How does a protein grip a surface that is greasy in one place and charged right beside it? This site, on a nonstructural protein from unclassified Microviridae, combines a partly hydrophobic helix, a strand with exposed backbone groups and an acidic loop. A binder has to cover the nonpolar parts while compensating any polar groups it takes away from water.

The target sequence: MKFLYSVKDSKAGCFVSFVVGDSDSVIQRGFISSMLGDSDLSNFPQDFDLYCLGSVNPITGFLEPLITPRLICSGFDAKSLALNLVSSAAASGLHQAGGVSSTPEEGV

The starting binder, a nanobody: QVQLQESGGGLVQPGGSLRLSCAASGDIFSILLMGWYRQSPGKQRELVATIWSGGLTNHVYSVKGRFTISRENAKNAWYLQMNSLKPEDTGVYYCHALLQSGAESWGQGTQVTVSS

Nothing here was measured in an experiment: the structures and the effects on binding were all predicted by computation. Residues are numbered sequentially along each chain, without an antibody numbering scheme.

In the starting model, the nanobody's Trp52, in the second binding loop (CDR2), lay against the target helix. CDR1 and CDR3 touched the same helix, while framework residues met the acidic loop. Each mutant was compared with the reference, the best design up to that point, beginning with this one.

The first mutant was Leu33→Phe + Ser53→Gly. Leu33, in CDR1, had rested on the target's Gly30, and Ser53, in CDR2, had grazed its Val19. The pair was predicted to weaken binding. No reliable bound structure emerged, leaving it unclear whether the larger ring or the more flexible loop was responsible.

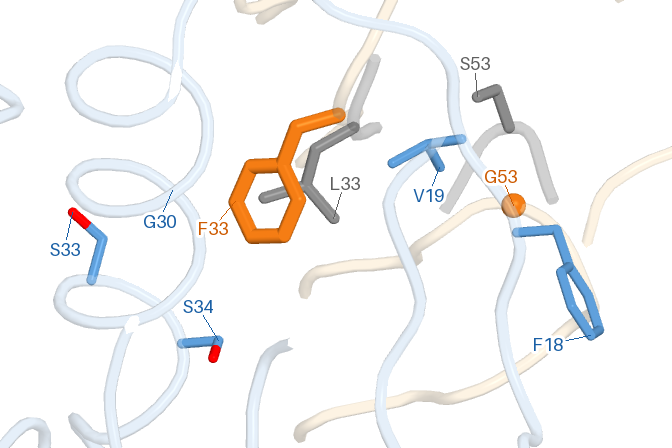
Leu33→Phe + Ser53→Gly near the target's Val19, Gly30 and Ser34, with old side chains in gray, new ones in orange and target residues in blue. Dashes in these pictures mark polar contacts in a single prediction; some don't hold up in repeat predictions, and the text doesn't count them.

Thr50→Ile + Leu99→Phe + Ser101→Arg enlarged three peripheral residues. Thr50 had only brushed the target's Ser34, and the other two its Val26. This mutant was expected to be a weaker binder. Its placement on the target was uncertain, so no particular contact explained the loss.

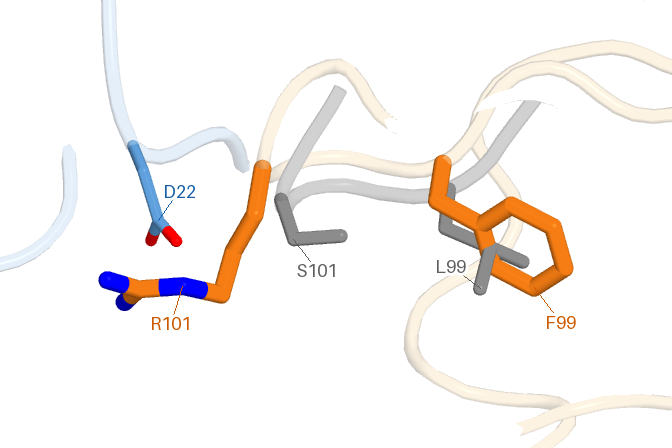
Ser101→Arg + Leu99→Phe, shown with the target's Asp22.

Next came Leu33→Ile + Gly54→Asn + Gln100→Tyr. Leu33 had covered the target's Gly30, Gly54 had skimmed its strand, and Gln100 had lain on its Gly21 while hydrogen bonding to its Lys2 and Val20 backbone. The combination was predicted to diminish binding greatly, and it gave no dependable complex. Losing the glutamine's hydrogen bonds was one plausible cause, and crowding at position 54 another.

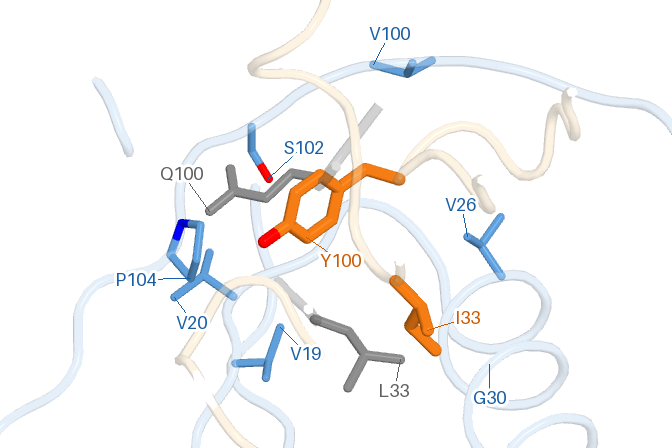
Gln100→Tyr + Leu33→Ile, with target residues including Val20, Val26 and Gly30.

Leu32→Phe + Trp52→Met changed two residues that had leaned on the target's Ile27. Trp52 had also covered target Gly30 and Phe31 and hydrogen bonded to Ser34. Binding was predicted to weaken sharply. The new contacts could not be trusted, but methionine offers neither tryptophan's broad face nor its hydrogen bond donor, which may account for part of the loss.

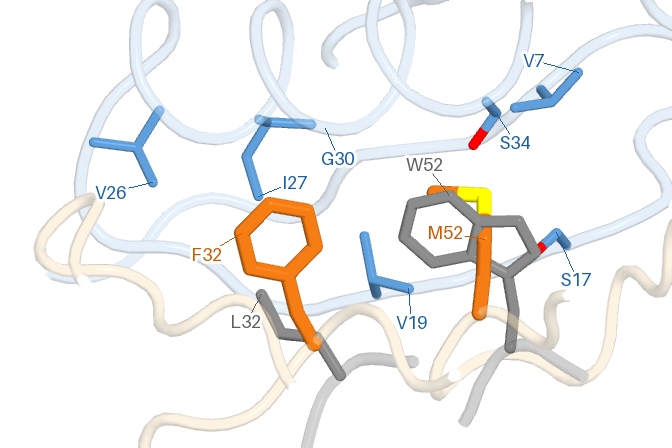
Leu32→Phe + Trp52→Met amid the target's Val19, Ile27, Gly30 and Ser34.

In Leu33→Met + Leu98→Tyr + Ala103→Arg, the outgoing Leu33 had sat on the target's Gly30, while Leu98 and, more faintly, Ala103 had touched its Arg29. This set was predicted to strengthen binding and became the reference. Tyr98 spread over target Val26, Arg29 and Gly30 and hydrogen bonded to the Val26 backbone. Met33 made only light contact, and Arg103 none that lasted. Elsewhere, binder Leu56 reached target Val7, though some other contacts lapsed. The tyrosine looked the likeliest contributor, but it was not tested alone.

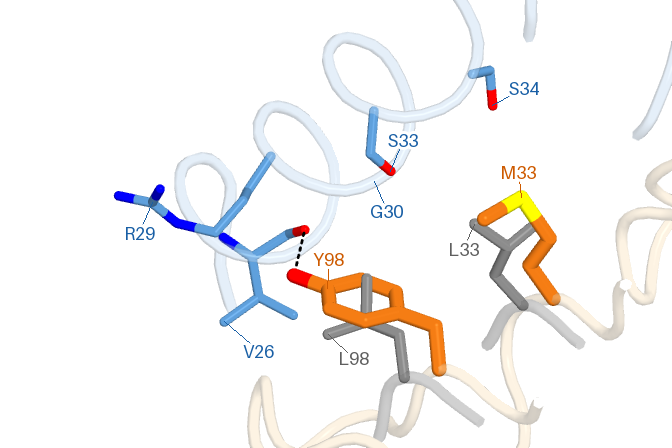
Leu98→Tyr + Leu33→Met along the target's Val26, Arg29, Gly30, Ser33 and Ser34.

Gly54→Leu put a side chain where CDR2 had passed lightly over the target's Ser17, Phe18 and Val19. That single mutation was expected to make a much weaker binder. No convincing bound arrangement remained. There may be little room beside the strand, or the loop may need a backbone shape that glycine adopts most easily.

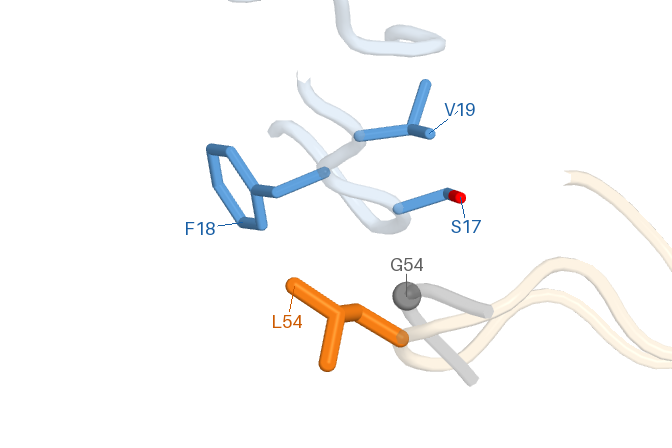
Gly54→Leu beside the target's Ser17, Phe18 and Val19.

Asn58→Met + His59→Thr + Tyr98→Leu altered both CDR2 and CDR3. Asn58 had touched the target's Leu41 and hydrogen bonded to its Ser39, which His59 also grazed, and Tyr98 had lain along the helix. The prediction was for diminished binding. Met58 settled against target Ser39 instead of Leu41, and Leu98 kept only target Arg29. Hydrogen bonds had gone at both positions, and either change could have contributed.

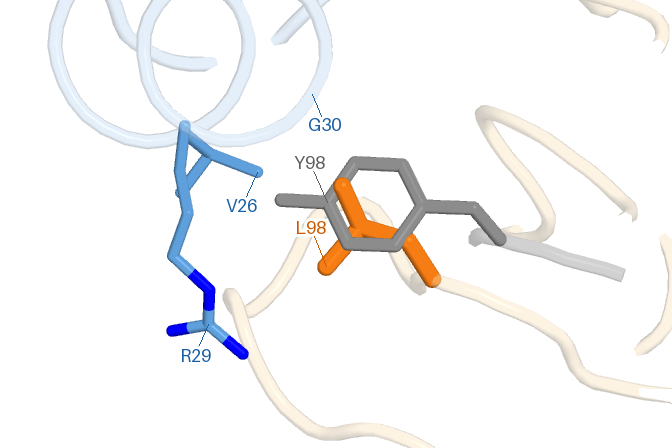
Tyr98→Leu with the target's Val26, Arg29 and Gly30.

Met33→Phe + Gly102→Leu added bulk at two points of light contact: Met33 had been near the target's Gly30, Ser33 and Ser34, and Gly102 near its Val26. The pair was predicted to weaken binding substantially, and the nanobody could not be placed with confidence. Phe33 had now appeared in two unfavorable mutants, hinting at a poor fit against the helix, although both carried a second mutation.

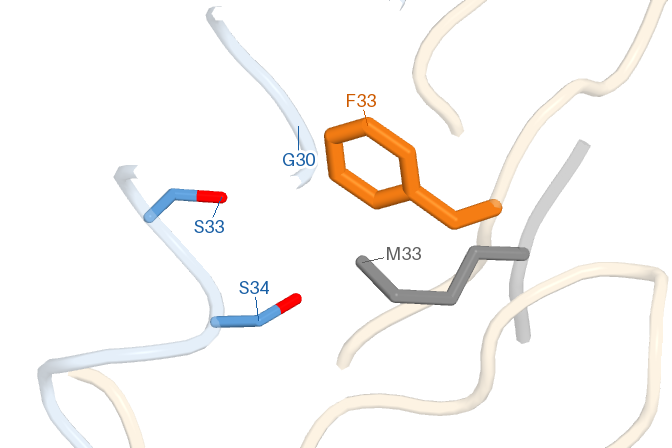
Met33→Phe facing the target's Gly30, Ser33 and Ser34.

The following mutant was Ser53→Asp + Leu56→Ile + Ser101→Asp. The serines had brushed target Val19 and Val26, respectively, and Leu56 had rested on target Val7 and Ser17. A weaker binder was expected. Ile56 exchanged target Val7 for Val16, and both aspartates stayed marginal. Binder Leu32 and Trp52 gained some packing, but Tyr61 lost much of its hold on target Ser39 and Asp40. Perhaps gains along the strand came at the expense of the acidic loop.

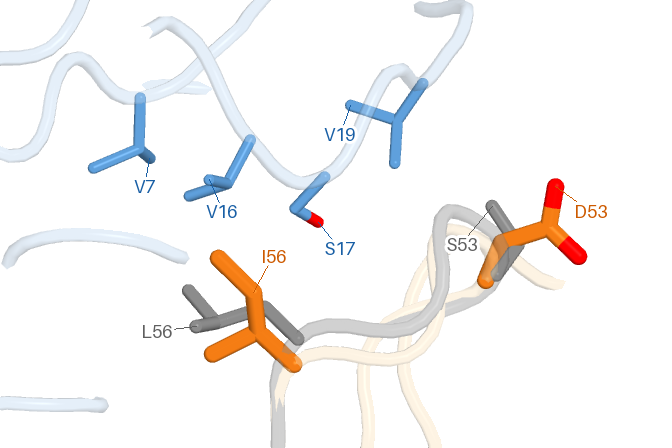
Leu56→Ile + Ser53→Asp near the target's Val7, Val16, Ser17 and Val19.

Asn58→Ile replaced the amide that had hydrogen bonded to the target's Ser39 and touched its Leu41. On its own, it was predicted to boost binding greatly, and it was carried into the new reference. Ile58 gave up the hydrogen bond but stayed against Leu41. The binder's Trp52 traded target Gly30 for Val7 and Ile27, its Met33 closed onto that glycine, and its Leu32 and Leu56 shed some contact. A compact nonpolar side chain probably suited the neighboring leucine better than an amide, which is costly to remove from water. Shape may have mattered too, since the earlier methionine had missed Leu41.

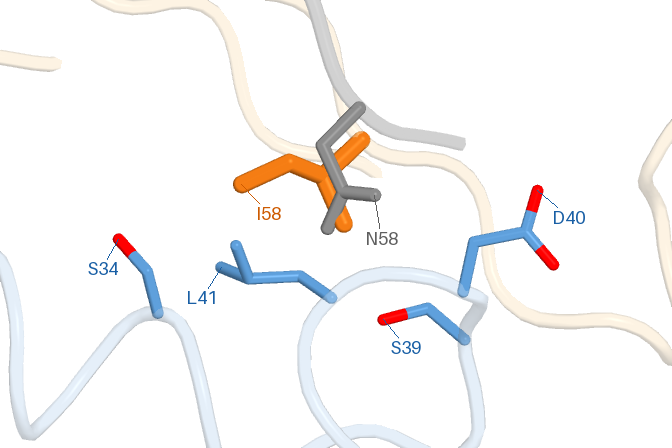
Asn58→Ile among the target's Ser34, Ser39, Asp40 and Leu41.

Gly54→Pro revisited the glycine that skimmed the target strand from Ser17 to Val19. It was predicted to diminish binding severely, with no trustworthy complex to inspect. Proline adds bulk and restricts the backbone, so, as with leucine, either crowding or loop strain could have been the cause.

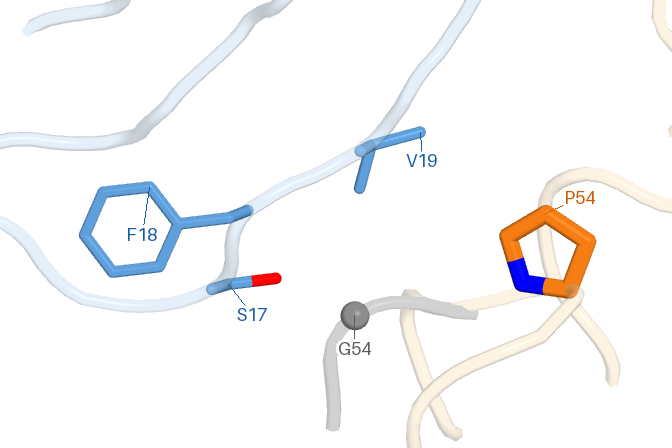
Gly54→Pro, laid onto the earlier design's pose, beside the target's Ser17, Phe18 and Val19.

Ser53→Tyr + His59→Phe + Leu99→Phe placed aromatic rings where the old residues had just reached target Val19, the Asp38–Ser39 stretch and Val26, respectively. The result was expected to be a far weaker binder. Tyr53 found no steady partner, and both phenylalanines remained at the fringe. The rings added little packing, but the contacts did not explain so large a loss.

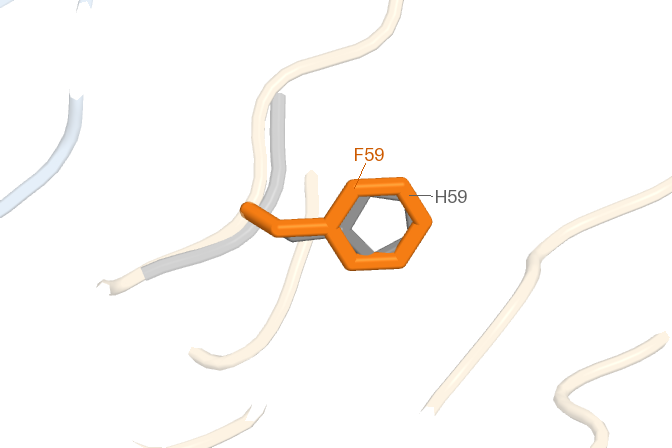
His59→Phe, with no target residue close enough to be drawn.

In Gly55→Ser + Tyr98→Arg + Ser101→Asn, the glycine had grazed target Ser17 and the serine target Val26, while the tyrosine had covered the helix from Val26 to Gly30. These mutations were predicted to weaken binding markedly. The bound geometry was unresolved, though an arginine at 98 might have been repelled by the target's Arg29.

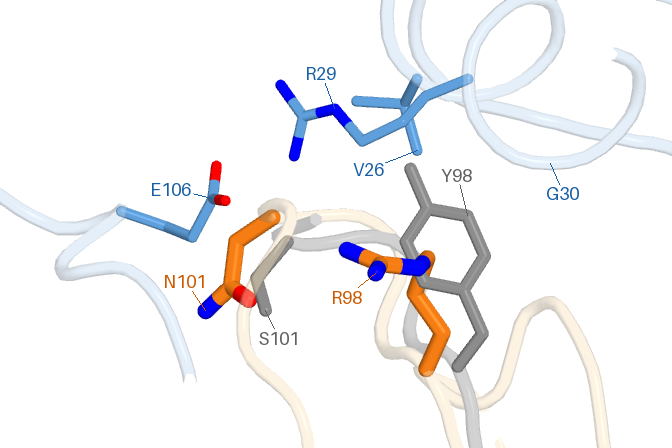
Tyr98→Arg + Ser101→Asn with the target's Val26, Arg29, Gly30 and Glu106.

Leu56→Ile + Tyr98→Thr changed the leucine resting on target Ser17 along with that same helix-covering tyrosine. Binding was predicted to be much weaker, and the model did not settle on a credible complex. Threonine may have been too short to reach the helix, but Ile56 had also been part of an earlier unfavorable mutant.

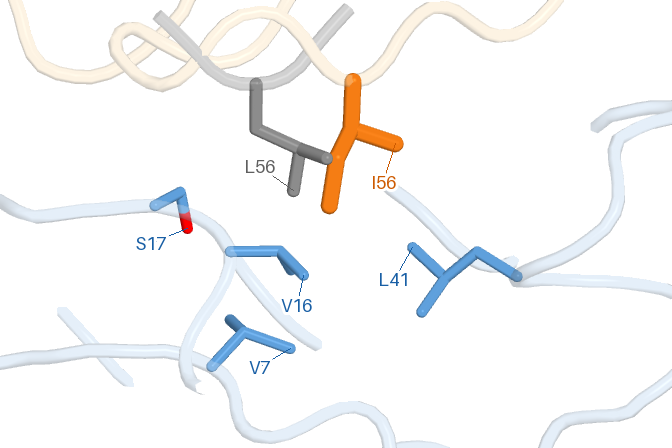
Leu56→Ile near the target's Val7, Val16, Ser17 and Leu41.

Met33→Thr + Ser53→Trp shortened the residue lying on target Gly30 and enlarged the one brushing target Val19. The pair was predicted to diminish binding by a wide margin. Trp53 pressed against target Val19 and Ile27 and made a backbone hydrogen bond to Ser17. However, the nanobody shifted, Thr33 had no lasting contact, and Trp52 lost target Ile27 and Leu50. The new tryptophan may have competed with its neighbor for the same patch.

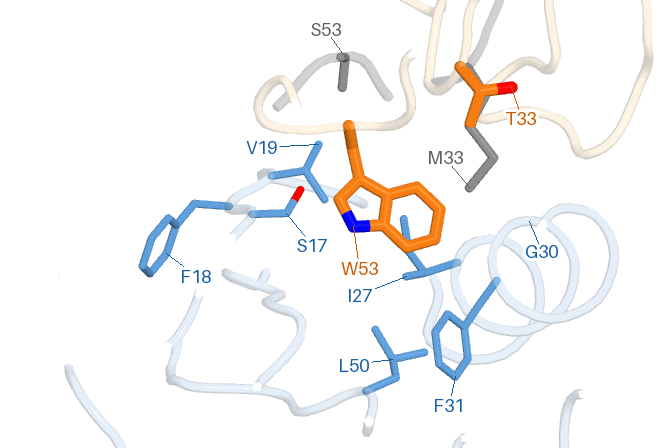
Ser53→Trp + Met33→Thr, with target residues including Ser17, Val19, Ile27, Gly30 and Leu50.

Tyr98→Leu + Gln100→Arg replaced two CDR3 residues that had hydrogen bonded to the target backbone, the tyrosine at Val26 and the glutamine at Val20 and Asp22. This mutant was expected to be a stronger binder and took over as the reference. Arg100 kept the bond to target Val20 and lay along Val20, Gly21 and Asp22, while Leu98 rested on Val26. Binder Leu47 also regained target Leu36. The arginine's length and its positive charge near an aspartate plausibly helped, although the two mutations were not separated. Tyrosine was evidently dispensable at 98.

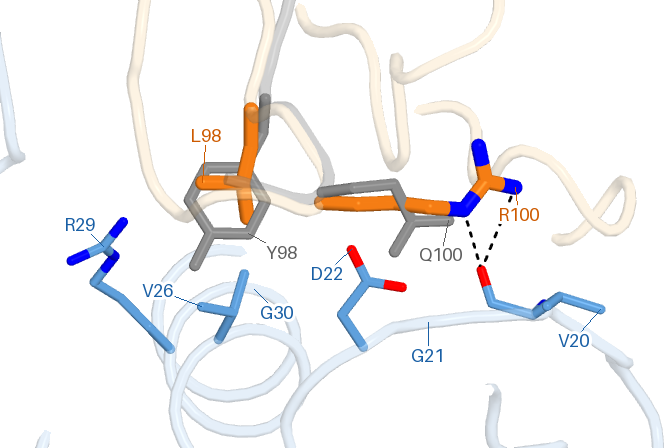
Gln100→Arg + Tyr98→Leu beside the target's Val20, Gly21, Asp22 and Val26.

Ser101→Asp, now alone, changed a serine in faint contact with the target's Val26. It was predicted to leave binding about the same, and the reference was kept. Asp101 only grazed target Asp22 and Val26, probably too loosely for its charge to matter. This suggested that the earlier loss involving Asp101 owed more to the mutations at 53 and 56, though the background differed.

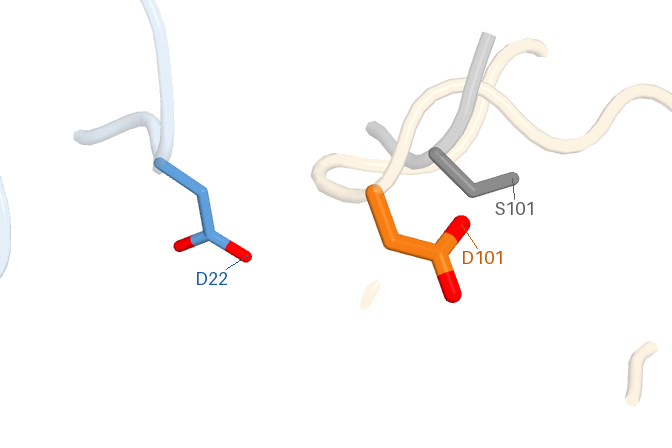
Ser101→Asp near the target's Asp22.

The best design overall carried Leu33→Met + Asn58→Ile + Gln100→Arg + Ala103→Arg, with position 98 back at its original leucine. It was expected to be a much stronger binder than the starting nanobody, and its interface was modelled with confidence.

Its sequence: QVQLQESGGGLVQPGGSLRLSCAASGDIFSILMMGWYRQSPGKQRELVATIWSGGLTIHVYSVKGRFTISRENAKNAWYLQMNSLKPEDTGVYYCHALLRSGRESWGQGTQVTVSS

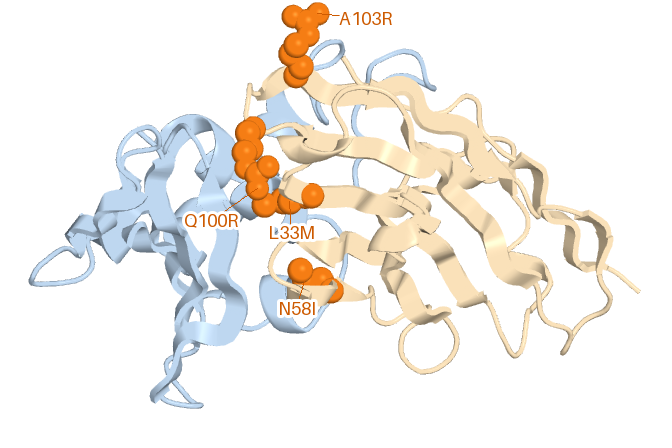
The whole final complex, with the target in pale blue, the binder in pale orange and the side chains that differ from the start as orange spheres.

For this target, the predictions favored a hydrophobic center with polar contacts on either side. At the center, the binder's Trp52 covered target Val7, Ile27, Phe31 and Leu50 and hydrogen bonded to Ser34. A branched nonpolar residue at 58, isoleucine against target Leu41, gave the clearest single gain. Flexible Met33 lay over target Gly30, and Leu56 against target Ser17.

On one flank, the favored CDR3 had leucine or tyrosine at 98 against the helix and a long, positive Arg100 along target Val20 to Asp22. Its Glu104 formed a salt bridge with target Arg29, which the backbone of binder Gly102 also engaged. Arg103 had no demonstrated role. On the other flank, the framework's Leu47 and Val60 met target Leu36 and Gly37, Tyr61 packed and hydrogen bonded along target Asp38 to Asp40, and Lys64 paired with Asp40. Those framework positions were never mutated, so their value rested on modelled contacts alone.

The predictions argued most directly against replacing the binder's Gly54. With less certainty, because the mutations came in groups, they also disfavored removing Trp52, putting phenylalanine or a β-branched residue at 33, isoleucine at 56, or arginine or threonine at 98, and adding bulk at lightly touching positions such as 53, 99 and 102.